# Antibody Fv design against a Rosistilla HEAT repeat protein

Target, a HEAT repeat domain-containing protein from Rosistilla (possibly one domain of it): MPELEEVIDQLWLHNTFAEDPWTVDRAFAAIRDDGEIAIDGLIWALGHKDVGLKLLALRLLREFGEEAKRALQAVEKCLLDGNRLVRIAAGETVRLMQKFADQV

Starting antibody Fv, heavy and light variable domains: VH: EVQLQQSGPGLVKPSQTLSLTCAISGDSISRSIASWNWIRQSPSRGLEWLGRTYYADKWENDYAVSVKSRITINPDTSKNQFSLQLNSVTPEDTAVYYCARLTVILGSSGENVIMAVWGQGTMVTVSS VL: QAVVTQPASVSGSPGQSITISCTGTSSDNDYSDPDSWYQQHPGKAPKLIIYEASQRPSGISYRFSGSKSGNTASLTISGLQAEDEANYYCSSDPTMPSFGGGTKVTVL

Here is the predicted structure of the unmutated complex.
């Protein structure tokens, strides 16, 4: 899908050790209006081997909040990631998403 | 209570395939946020993690670099078991082999990963 | 390959406290930092006694405590008892762990 490719391109564009607020704000602004396609792109990024991309995706899933609750399974996979920073970020994201799952 | 029960032959000839099985009771091999591991122990190498399998939308594997070319770990969901195959063995592969479950405990400052459940161990000797 | 290093042996008398150190490499990040401790008696599987540097699983005696400073973790066994005589292994993060060479604890 062309729209998914655009989301993926935005994720790569902003993949620069993605933890600073400036990068997160710009990345989120680039994809926030794409709704479910943005969530699909973030789920795709969680399956990628690149650590920076996974960290960015986890951070952006937290920005989407409740809209991202369907990503829970993909985030749970990251709890077993070989990279400790990814596991920590995934835990923070799961806690947020479990709050939303409990409300369902 | 989760238990891991190992089985398999204790003697394997050089150049053949070492094959072991770990049966799971009290848990499902397909549960989320768990991984199923093989570790071995020998006097010369000590404890050495070999690899894991786990389910997350699909089955995934990770293998230690030292054995990656020779190892396969397979789940068997119908029997609630997972296996180890190590090809082209030499006497250097003589060890006690353990299976172990890693789980995630969500809690305090993120998540805690623990490897608390181990099988009983299987002594495997590689000799002519 | 991540490496965690521990002494070959430590001894103490009943009732005393002993401490085992474990030092990881700090090359790229905390991937090799010590995280967990296991106790192993002869002929038995390793038993997890400390995780996340300082946490005890259910059923583990309060006599076992862990701490970490930088890339060095410490396991302290207080009130040393004969049953504490075993090999003790530290490991990196248990997701894909590297294990130390083990420390034989002897109770005098």
């Amino acid at each position: 899908m062309p729209e998914l490719e655009e989301v993926i391109d935005q994720l790569w564009l902003h993949n620069t050790f993605a933890e600073d607020p400036w990068t997160v704000d710009r990345a989120f602004a680039a994809i926030r209006d794409d709704g479910e396609i943005a969530i699909d792109g973030l789920i795709w990024a969680l399956g990628h081997k690149d650590v920076g991309l996974k960290l960015l995706a986890l951070r952006l899933l937290r920005e989407f909040g409740e809209e991202a609750k369907r990503a829970l399974q993909a985030v749970e996979k990251c709890l077993l990631d070989g990279n400790r920073l990814v596991r920590i970020a995934a835990g923070e994201t799961v806690r947020l998403m479990q709050k939303f799952a409990d409300q369902v | 209570e989760v238990q891991l029960q190992q089985s398999g032959p204790g003697l394997v000839k050089p150049s053949q395939t070492l094959s072991l099985t770990c049966a799971i009771s009290g848990d499902s091999i397909s549960r989320s946020i768990a991984s199923w591991n093989w570790i071995r122990q020998s006097p010369s190498r000590g404890l050495e993690w070999l690899g894991r399998t786990y389910y997350a939308d699909k089955w995934e594997n990770d293998y230690a670099v030292s054995v990656k070319s020779r190892i396969t770990i397979n789940p068997d969901t119908s029997k609630n078991q997972f296996s180890l195959q190590l090809n082209s063995v030499t006497p250097e592969d003589t060890a006690v082999y353990y299976c172990a479950r890693l789980t995630v405990i969500l809690g305090s400052s993120g998540e805690n990963v623990i490897m608390a459940v181990w099988g009983q161990g299987t002594m495997v000797t590689v000799s002519s | 390959q991540a490496v965690v290093t521990q002494p070959a042996s430590v001894s103490g008398s009943p009732g005393q406290s002993i401490t085992i150190s474990c030092t990881g490499t700090s090359s790229d990040n905390d991937y090799s930092d010590p995280d967990s401790w296991y106790q192993q008696h002869p002929g038995k599987a390793p038993k997890l006694i400390i995780y996340e540097a300082s946490q005890r699983p259910s059923g583990i005696s309060y006599r076992f405590s862990g701490s970490k400073s930088g890339n060095t973790a410490s396991l302290t066994i207080s009130g040393l008892q004969a049953e504490d005589e075993a090999n003790y292994y530290c490991s990196s993060d248990p997701t894909m762990p590297s294990f130390g060479g083990g420390t034989k604890v002897t109770v005098l």

The site is a mostly helical surface between target Gln73 and Gln98, including a short loop at Asp81, Gly82 and Asn83. Hydrophobic Leu79 and Leu80 sit among charged residues: Glu76, Lys77, Arg84, Arg87 and Arg95. At the start, the heavy CDRs cover the leucines and reach Glu76, Lys77, Arg87 and Arg95, while light CDR-L3 meets Gly82 and Arg87.

All structures and binding effects here, however plausible, are computed and not measured. Antibody residues are marked heavy or light and numbered sequentially along each chain. Each mutant is made from, and compared with, the best design so far.

1. The short version for heavy Arg52→Ile + light Asp30→Glu + light Asp93→Trp: likely much worse binding, so the starting design stays. No reliable complex emerges. Isoleucine cannot make heavy Arg52's side-chain hydrogen bond to the target Leu80 backbone, and tryptophan cannot make light Asp93's salt bridge with target Arg87. Light Asp30 has no lasting contact to lose. The three effects cannot be separated.

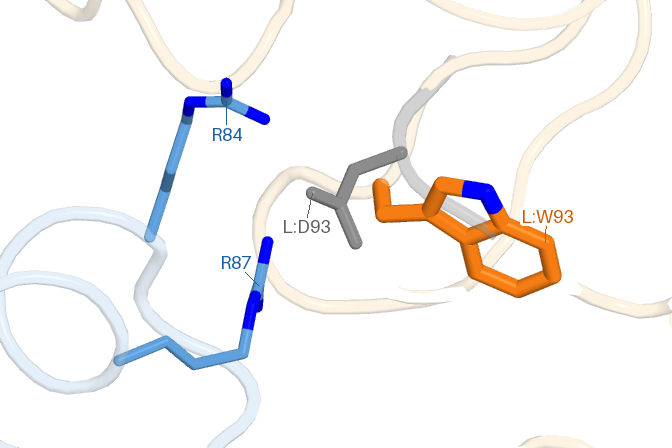
Light Asp93→Trp, laid onto the earlier design's pose near target Arg84 and Arg87, with the old side chain gray, the new one orange and target residues blue. Here and below, any dashes link polar atoms that lie close in one sampled model; the text follows the consensus of the predictions, so the two can differ.

2. Our model estimates that light Tyr31→Ile + light Asp93→Ala boosts binding, and both are carried forward. Light position 31 trades a faint touch on target Arg84 for one on Asn83, and light Ala93 gives up the salt bridge to target Arg87. Meanwhile heavy Arg52 and light Thr95 settle against target Leu80, and Thr95 hydrogen-bonds to the target Asp81 backbone. The smaller side chains may let the antibody seat more closely.

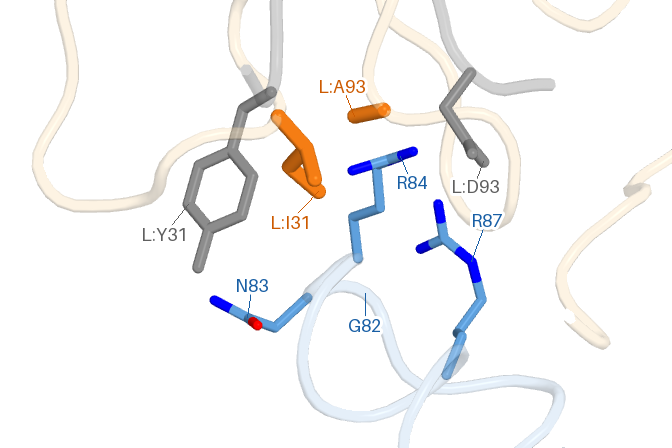
Light Tyr31→Ile + light Asp93→Ala, with target Gly82, Asn83, Arg84 and Arg87.

3. Here is what heavy Tyr54→Arg + heavy Asp57→Glu does in the prediction: it lowers affinity. Both are dropped. The heavy Tyr54 ring lies against target Lys77 and Leu80, whereas arginine keeps only Lys77, a like charge. Heavy Arg52 also loses its packing against Leu80. Heavy position 57 grazes target Gln73 either way, so reduced cover of the leucine is the likelier cause.

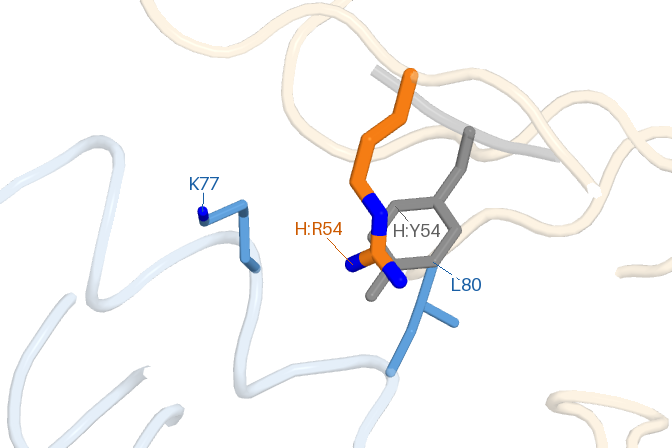
Heavy Tyr54→Arg, with target Lys77 and Leu80.

4. Heavy Ser108→Leu + heavy Glu111→Trp appears, in the model, to impair binding and is not kept. Heavy position 108 stays clear of the target. Heavy Glu111 skims target Arg84, Arg87 and Ile88, but tryptophan moves to Leu79 and Gly91, and the pose shifts. Light Asp30 gains a hydrogen bond to target Asn83, while heavy Leu106, Arg52 and Gly107 lose contacts with target Leu79, Leu80 and Arg95, respectively. The large ring probably displaces its neighbors.

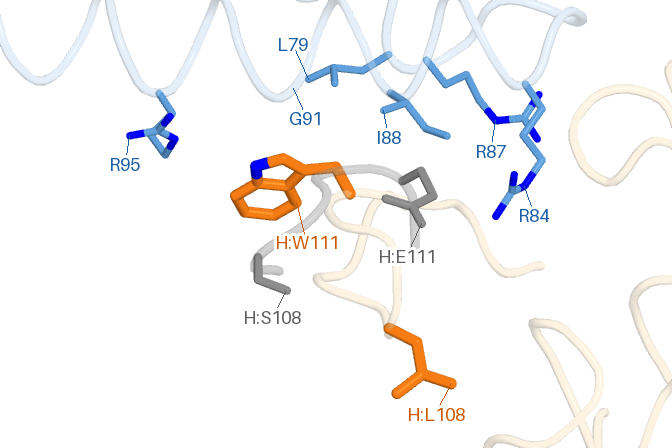
Heavy Ser108→Leu + heavy Glu111→Trp, with target Leu79, Arg87, Gly91 and Arg95 among the residues drawn.

5. The modeled complex suggests that heavy Val104→Met + heavy Ser109→Met loosens binding, so neither is retained. Heavy Met104 rests on target Leu79 as valine does, but heavy Leu106 loses its own contact there, perhaps crowded out by the longer chain. Heavy position 109 also loses a slight contact with target Arg95.

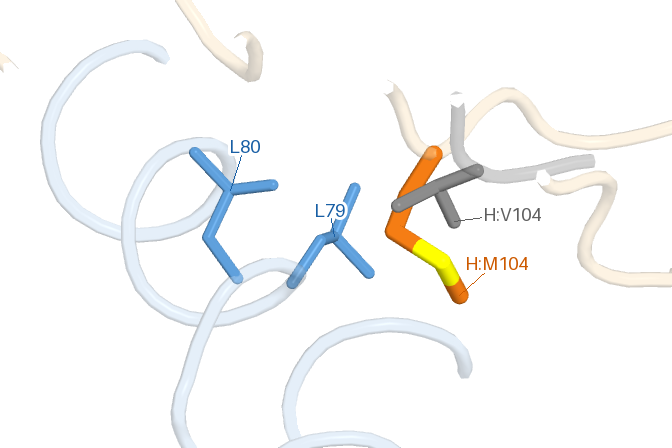
Heavy Val104→Met, with target Leu79 and Leu80.

6. Predicted affinity following heavy Ala34→Phe + heavy Leu102→Tyr + heavy Gly107→Tyr turns out far lower, and the mutant is discarded. Heavy Ala34 and Leu102 sit at the edge of target Leu80, and the heavy Gly107 backbone hydrogen-bonds to target Arg95. With three added aromatic rings, the model cannot place the antibody convincingly. Crowding is plausible, though no single position can be blamed.

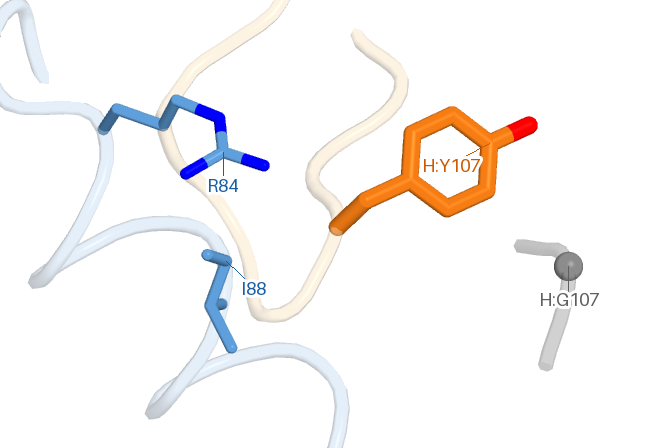
Heavy Gly107→Tyr, laid onto the earlier design's pose near target Arg84 and Ile88.

7. The short version for heavy Arg52→Leu + heavy Gly110→Arg: likely much worse binding, with no dependable pose, and neither is kept. Heavy Arg52 both lies against target Leu80 and hydrogen-bonds to its backbone, and leucine could offer only the packing. Heavy Gly110 is just within reach of target Arg95, where another arginine may be repelled.

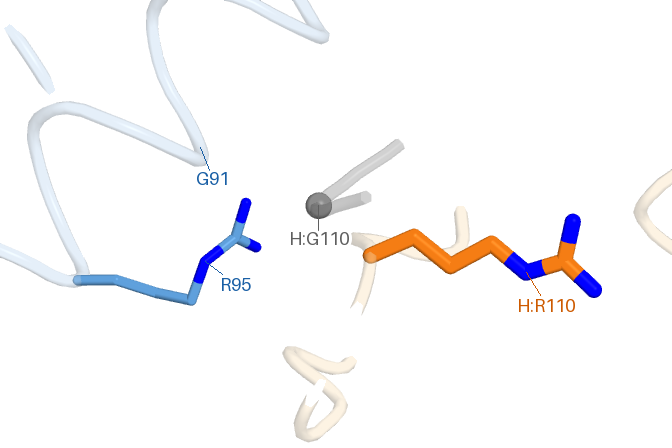
Heavy Gly110→Arg, with target Gly91 and Arg95.

8. Our model estimates that heavy Leu106→Tyr diminishes binding, so leucine stays. Tyrosine keeps the contacts with target Leu79 and Val94 and extends to Arg95 and Gln98. Heavy Ser35 also meets target Leu80, and light Asp30 meets target Asn83. The contacts do not explain the loss, and a wider footprint is evidently no guarantee of a better prediction.

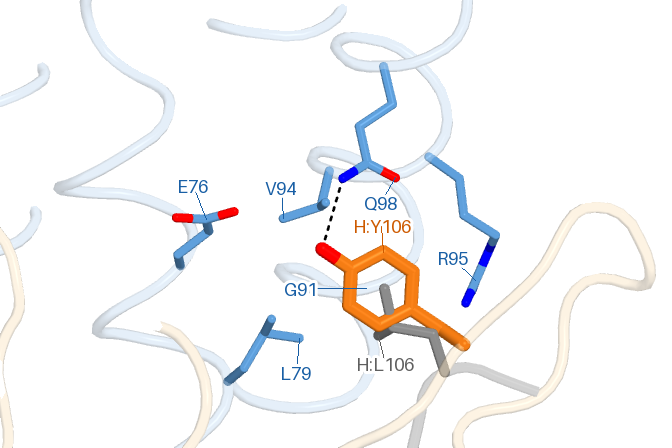
Heavy Leu106→Tyr, with target Leu79, Val94, Arg95 and Gln98 among the residues drawn.

9. Here is what heavy Arg52→Asn + heavy Ser108→Lys does: it sharply lowers predicted affinity, and both are dropped. The binding mode becomes uncertain. Asparagine can donate hydrogen bonds but is probably too short to reach the target Leu80 backbone as arginine does. Heavy Ser108 has no stable contact beforehand. Isoleucine, leucine and asparagine at heavy 52 all accompany large losses, which suggests the arginine matters, although each comes with other mutations.

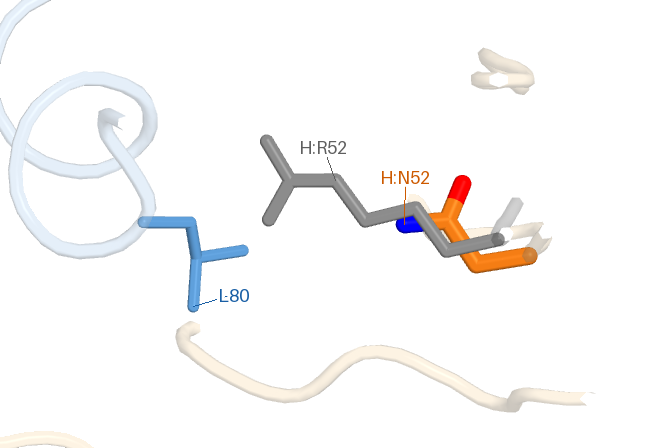
Heavy Arg52→Asn, with target Leu80.

10. Heavy Ile33→Arg appears to improve modeled binding and joins the best design so far. Isoleucine lies against target Glu76 and Leu79. Arginine preserves both contacts and adds a salt bridge with Glu76. Its long hydrocarbon stem can do the packing while its charged tip pairs with the acid, which probably explains the gain from this single mutation.

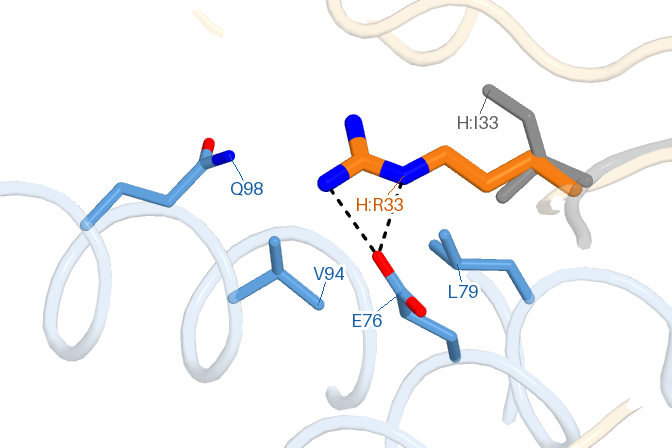
Heavy Ile33→Arg, with target Glu76, Leu79, Val94 and Gln98.

11. The modeled complex suggests that heavy Ser32→Asn leaves binding about the same, and serine is retained. Both small, neutral side chains only brush target Glu76, so the swap neither builds nor breaks a substantial contact.

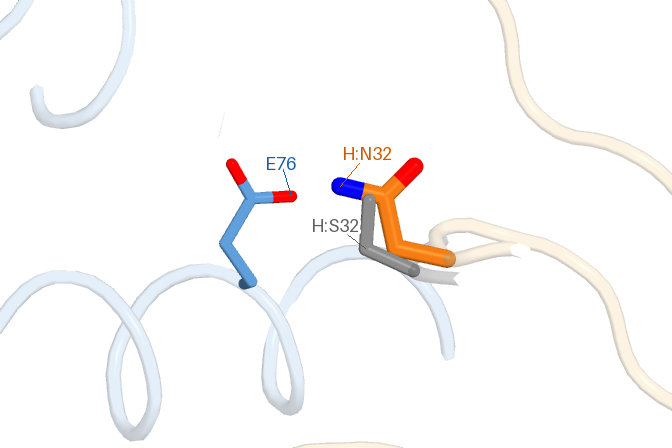
Heavy Ser32→Asn, with target Glu76.

12. Predicted affinity following heavy Glu111→Trp + light Asn29→Val turns out much lower, and the mutant is set aside. In the best design so far, the heavy Glu111 backbone hydrogen-bonds to target Arg95, while light Asn29 makes no regular contact. The mutant has no trustworthy pose. As in mutant 4, tryptophan may disturb CDR-H3, though an indirect effect of the valine is possible.

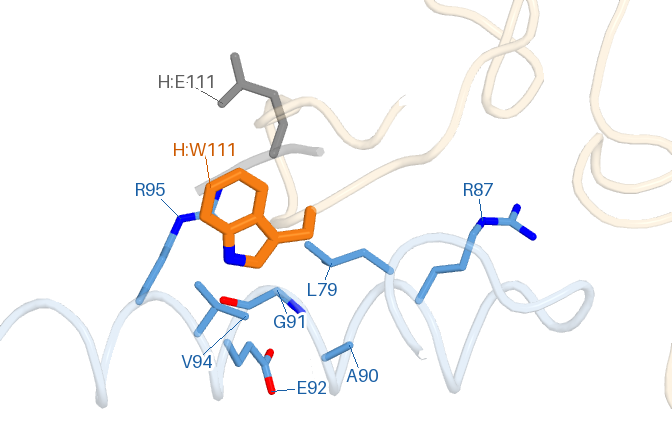
Heavy Glu111→Trp, laid onto the earlier design's pose near target residues including Leu79, Arg87, Gly91 and Arg95.

13. The short version for heavy Thr103→Ile + heavy Gly110→Thr + light Ile31→Asp: likely no real change, and none is adopted. Heavy position 103 stays off the target. Heavy Thr110 loses glycine's backbone hydrogen bond to target Arg95, while light position 31 goes from grazing target Gly82 to resting against Asn83. The loss and gain may cancel.

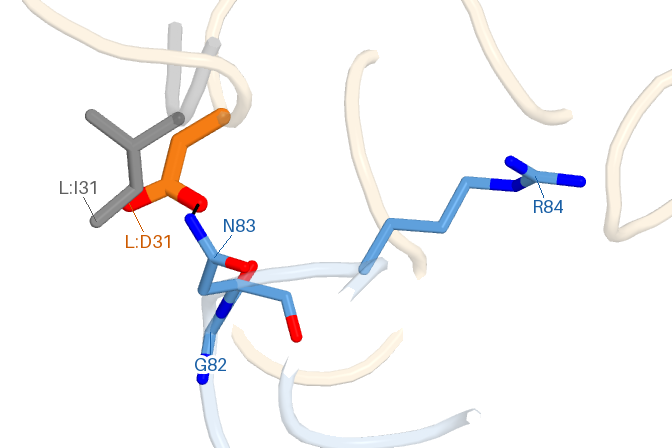
Light Ile31→Asp, with target Gly82, Asn83 and Arg84.

14. Our model estimates that heavy Ser35→Thr + heavy Asp57→Gly + heavy Leu102→Pro greatly diminishes binding, so all are dropped. Beforehand, heavy Ser35 contacts target Leu80, heavy Leu102 borders it, and heavy Asp57 leans on target Gln73. Afterward, no credible complex is found. Glycine removes a contacting side chain, threonine adds a branch beside Leu80, and proline could distort the base of CDR-H3. Any of these might contribute.

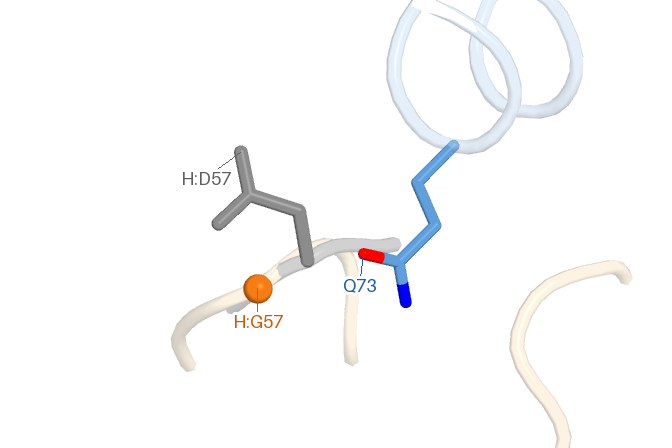
Heavy Asp57→Gly, laid onto the earlier design's pose near target Gln73.

15. Here is what heavy Ala34→Pro + light Asp30→Tyr does: it lowers computed affinity by a wide margin, and neither is kept. Heavy position 34 loses its slight contact with target Leu80, and light Tyr30 loses aspartate's hydrogen bond to target Asn83. Heavy Arg33 also stops packing against target Glu76, possibly because the adjacent proline reshapes CDR-H1.

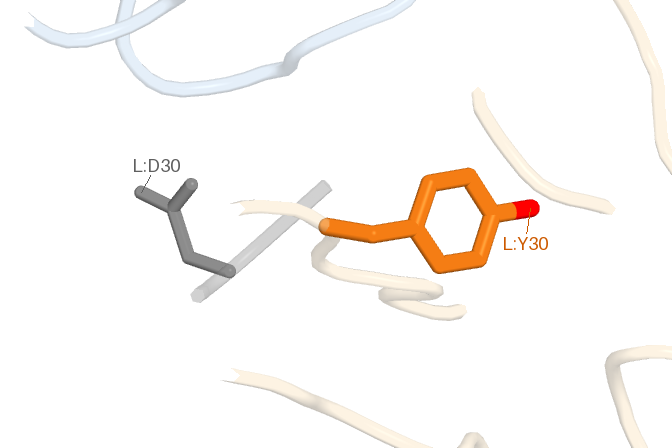
Light Asp30→Tyr, with the old binder laid onto the new pose and no target residue close enough to draw.

16. Heavy Ser32→Arg + light Asp33→Glu + light Ala93→Asn appears to improve predicted binding, and all three are carried forward. Where serine only brushes target Glu76, heavy Arg32 lies against Gln73. Light position 33 remains out of contact, and light 93 still grazes target Gly82 and Arg87. Heavy CDR-H3 adjusts too: Leu106 gains target Gly91, Glu111 gains target Ile88, and the Ser108 backbone bonds to target Arg95, although heavy Asn112 loses a hydrogen bond to the target Arg87 backbone. Arginine's reach may help, but the credit belongs to the set.

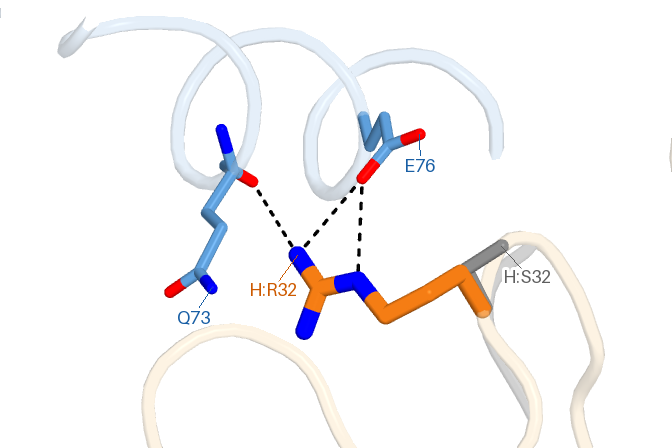
Heavy Ser32→Arg, with target Gln73 and Glu76.

17. The modeled complex suggests that heavy Gly107→Arg + heavy Gly110→Arg + heavy Glu111→Trp loosens binding, and the mutant is rejected. Both glycine positions lose their backbone hydrogen bonds to target Arg95. Heavy Glu111 by now forms salt bridges with target Arg84 and Arg87. Tryptophan abandons these, bonds to the target Gly91 backbone and covers Leu79, Gly91 and Val94, the very contacts heavy Leu106 loses. Heavy Val104 gains target Leu80, but the loop probably suffers from internal competition and from added positive charge near the target's arginines.

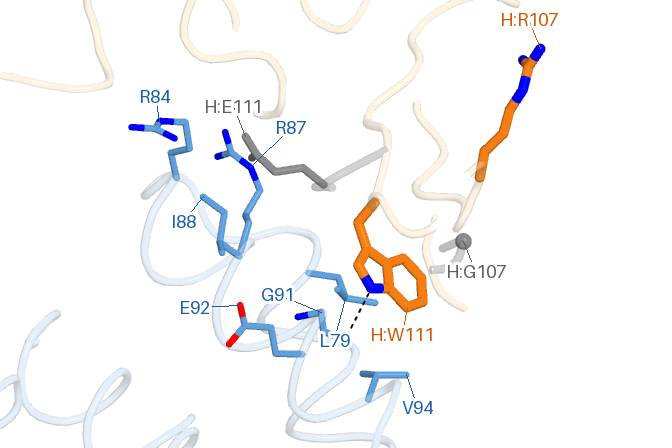
Heavy Gly107→Arg + heavy Glu111→Trp, with target Leu79, Arg84, Arg87, Gly91 and Val94 among the residues drawn.

18. Predicted affinity following heavy Ala34→Val + heavy Ser108→Glu + light Ile31→Asp turns out essentially unchanged, so none is adopted. Heavy Val34 skims target Leu80 as alanine does. Heavy Glu108 keeps the backbone hydrogen bond to target Arg95 without adding a salt bridge, and light position 31 stays out of contact. Heavy Val104 gains target Leu80 while light Asp30 loses its bond to target Asn83, perhaps an even trade.

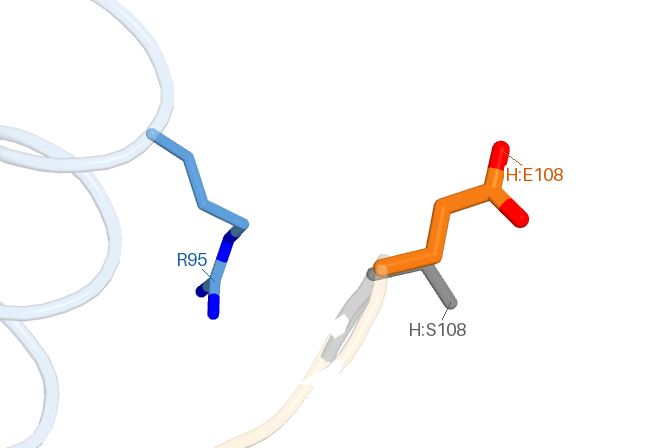
Heavy Ser108→Glu, with target Arg95.

The best design overall is mutant 16, which has a confidently modeled interface and is predicted to bind far better than the start. It carries heavy Ser32→Arg + heavy Ile33→Arg + light Tyr31→Ile + light Asp33→Glu + light Asp93→Asn.

Final sequences: VH: EVQLQQSGPGLVKPSQTLSLTCAISGDSISRRRASWNWIRQSPSRGLEWLGRTYYADKWENDYAVSVKSRITINPDTSKNQFSLQLNSVTPEDTAVYYCARLTVILGSSGENVIMAVWGQGTMVTVSS VL: QAVVTQPASVSGSPGQSITISCTGTSSDNDISEPDSWYQQHPGKAPKLIIYEASQRPSGISYRFSGSKSGNTASLTISGLQAEDEANYYCSSNPTMPSFGGGTKVTVL

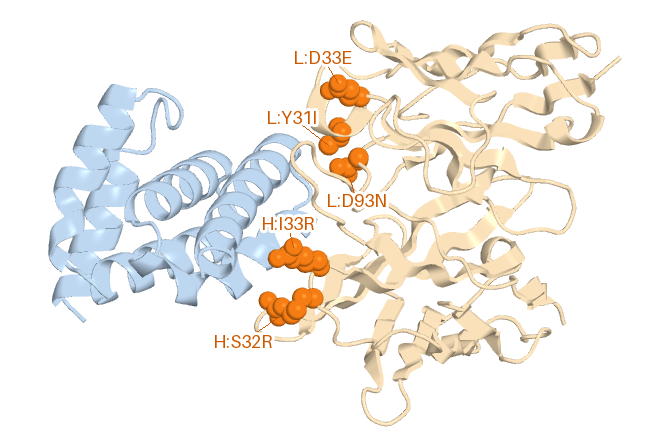
The whole final complex, with the target pale blue, the antibody pale orange and side chains that differ from the start as orange spheres.

Against this target, the predictions favor snug cover of the two leucines, surrounded by complementary charges. Target Leu79 suits the moderate aliphatic side chains of heavy Val104 and Leu106. Target Leu80 suits an aromatic ring at heavy 54, an arginine at heavy 52 that bonds to its backbone, and light Thr95, which also bonds to the target Asp81 backbone.

Around that center, arginine at heavy 33 pairs with target Glu76, the one gain traced to a single mutation, and heavy Arg32 reaches target Gln73. The target's basic residues are met by acids: heavy Glu60 at Lys77, and heavy Glu111 at Arg84 and Arg87. Target Arg95 is held by the backbone of heavy 107 to 110, a stretch of glycine and serine. On the light chain, Asp30 bonds to target Asn83, while position 93 does well with a small neutral residue.

The predictions argue against replacing heavy Arg52, putting tyrosine at heavy 106 or tryptophan at heavy 111, adding bulky or positive side chains at heavy 107 to 110, and placing proline or aromatic rings at heavy 34 and 102. Apart from the tyrosine at heavy 106, these cautions come from combined mutations and are less certain for any one position.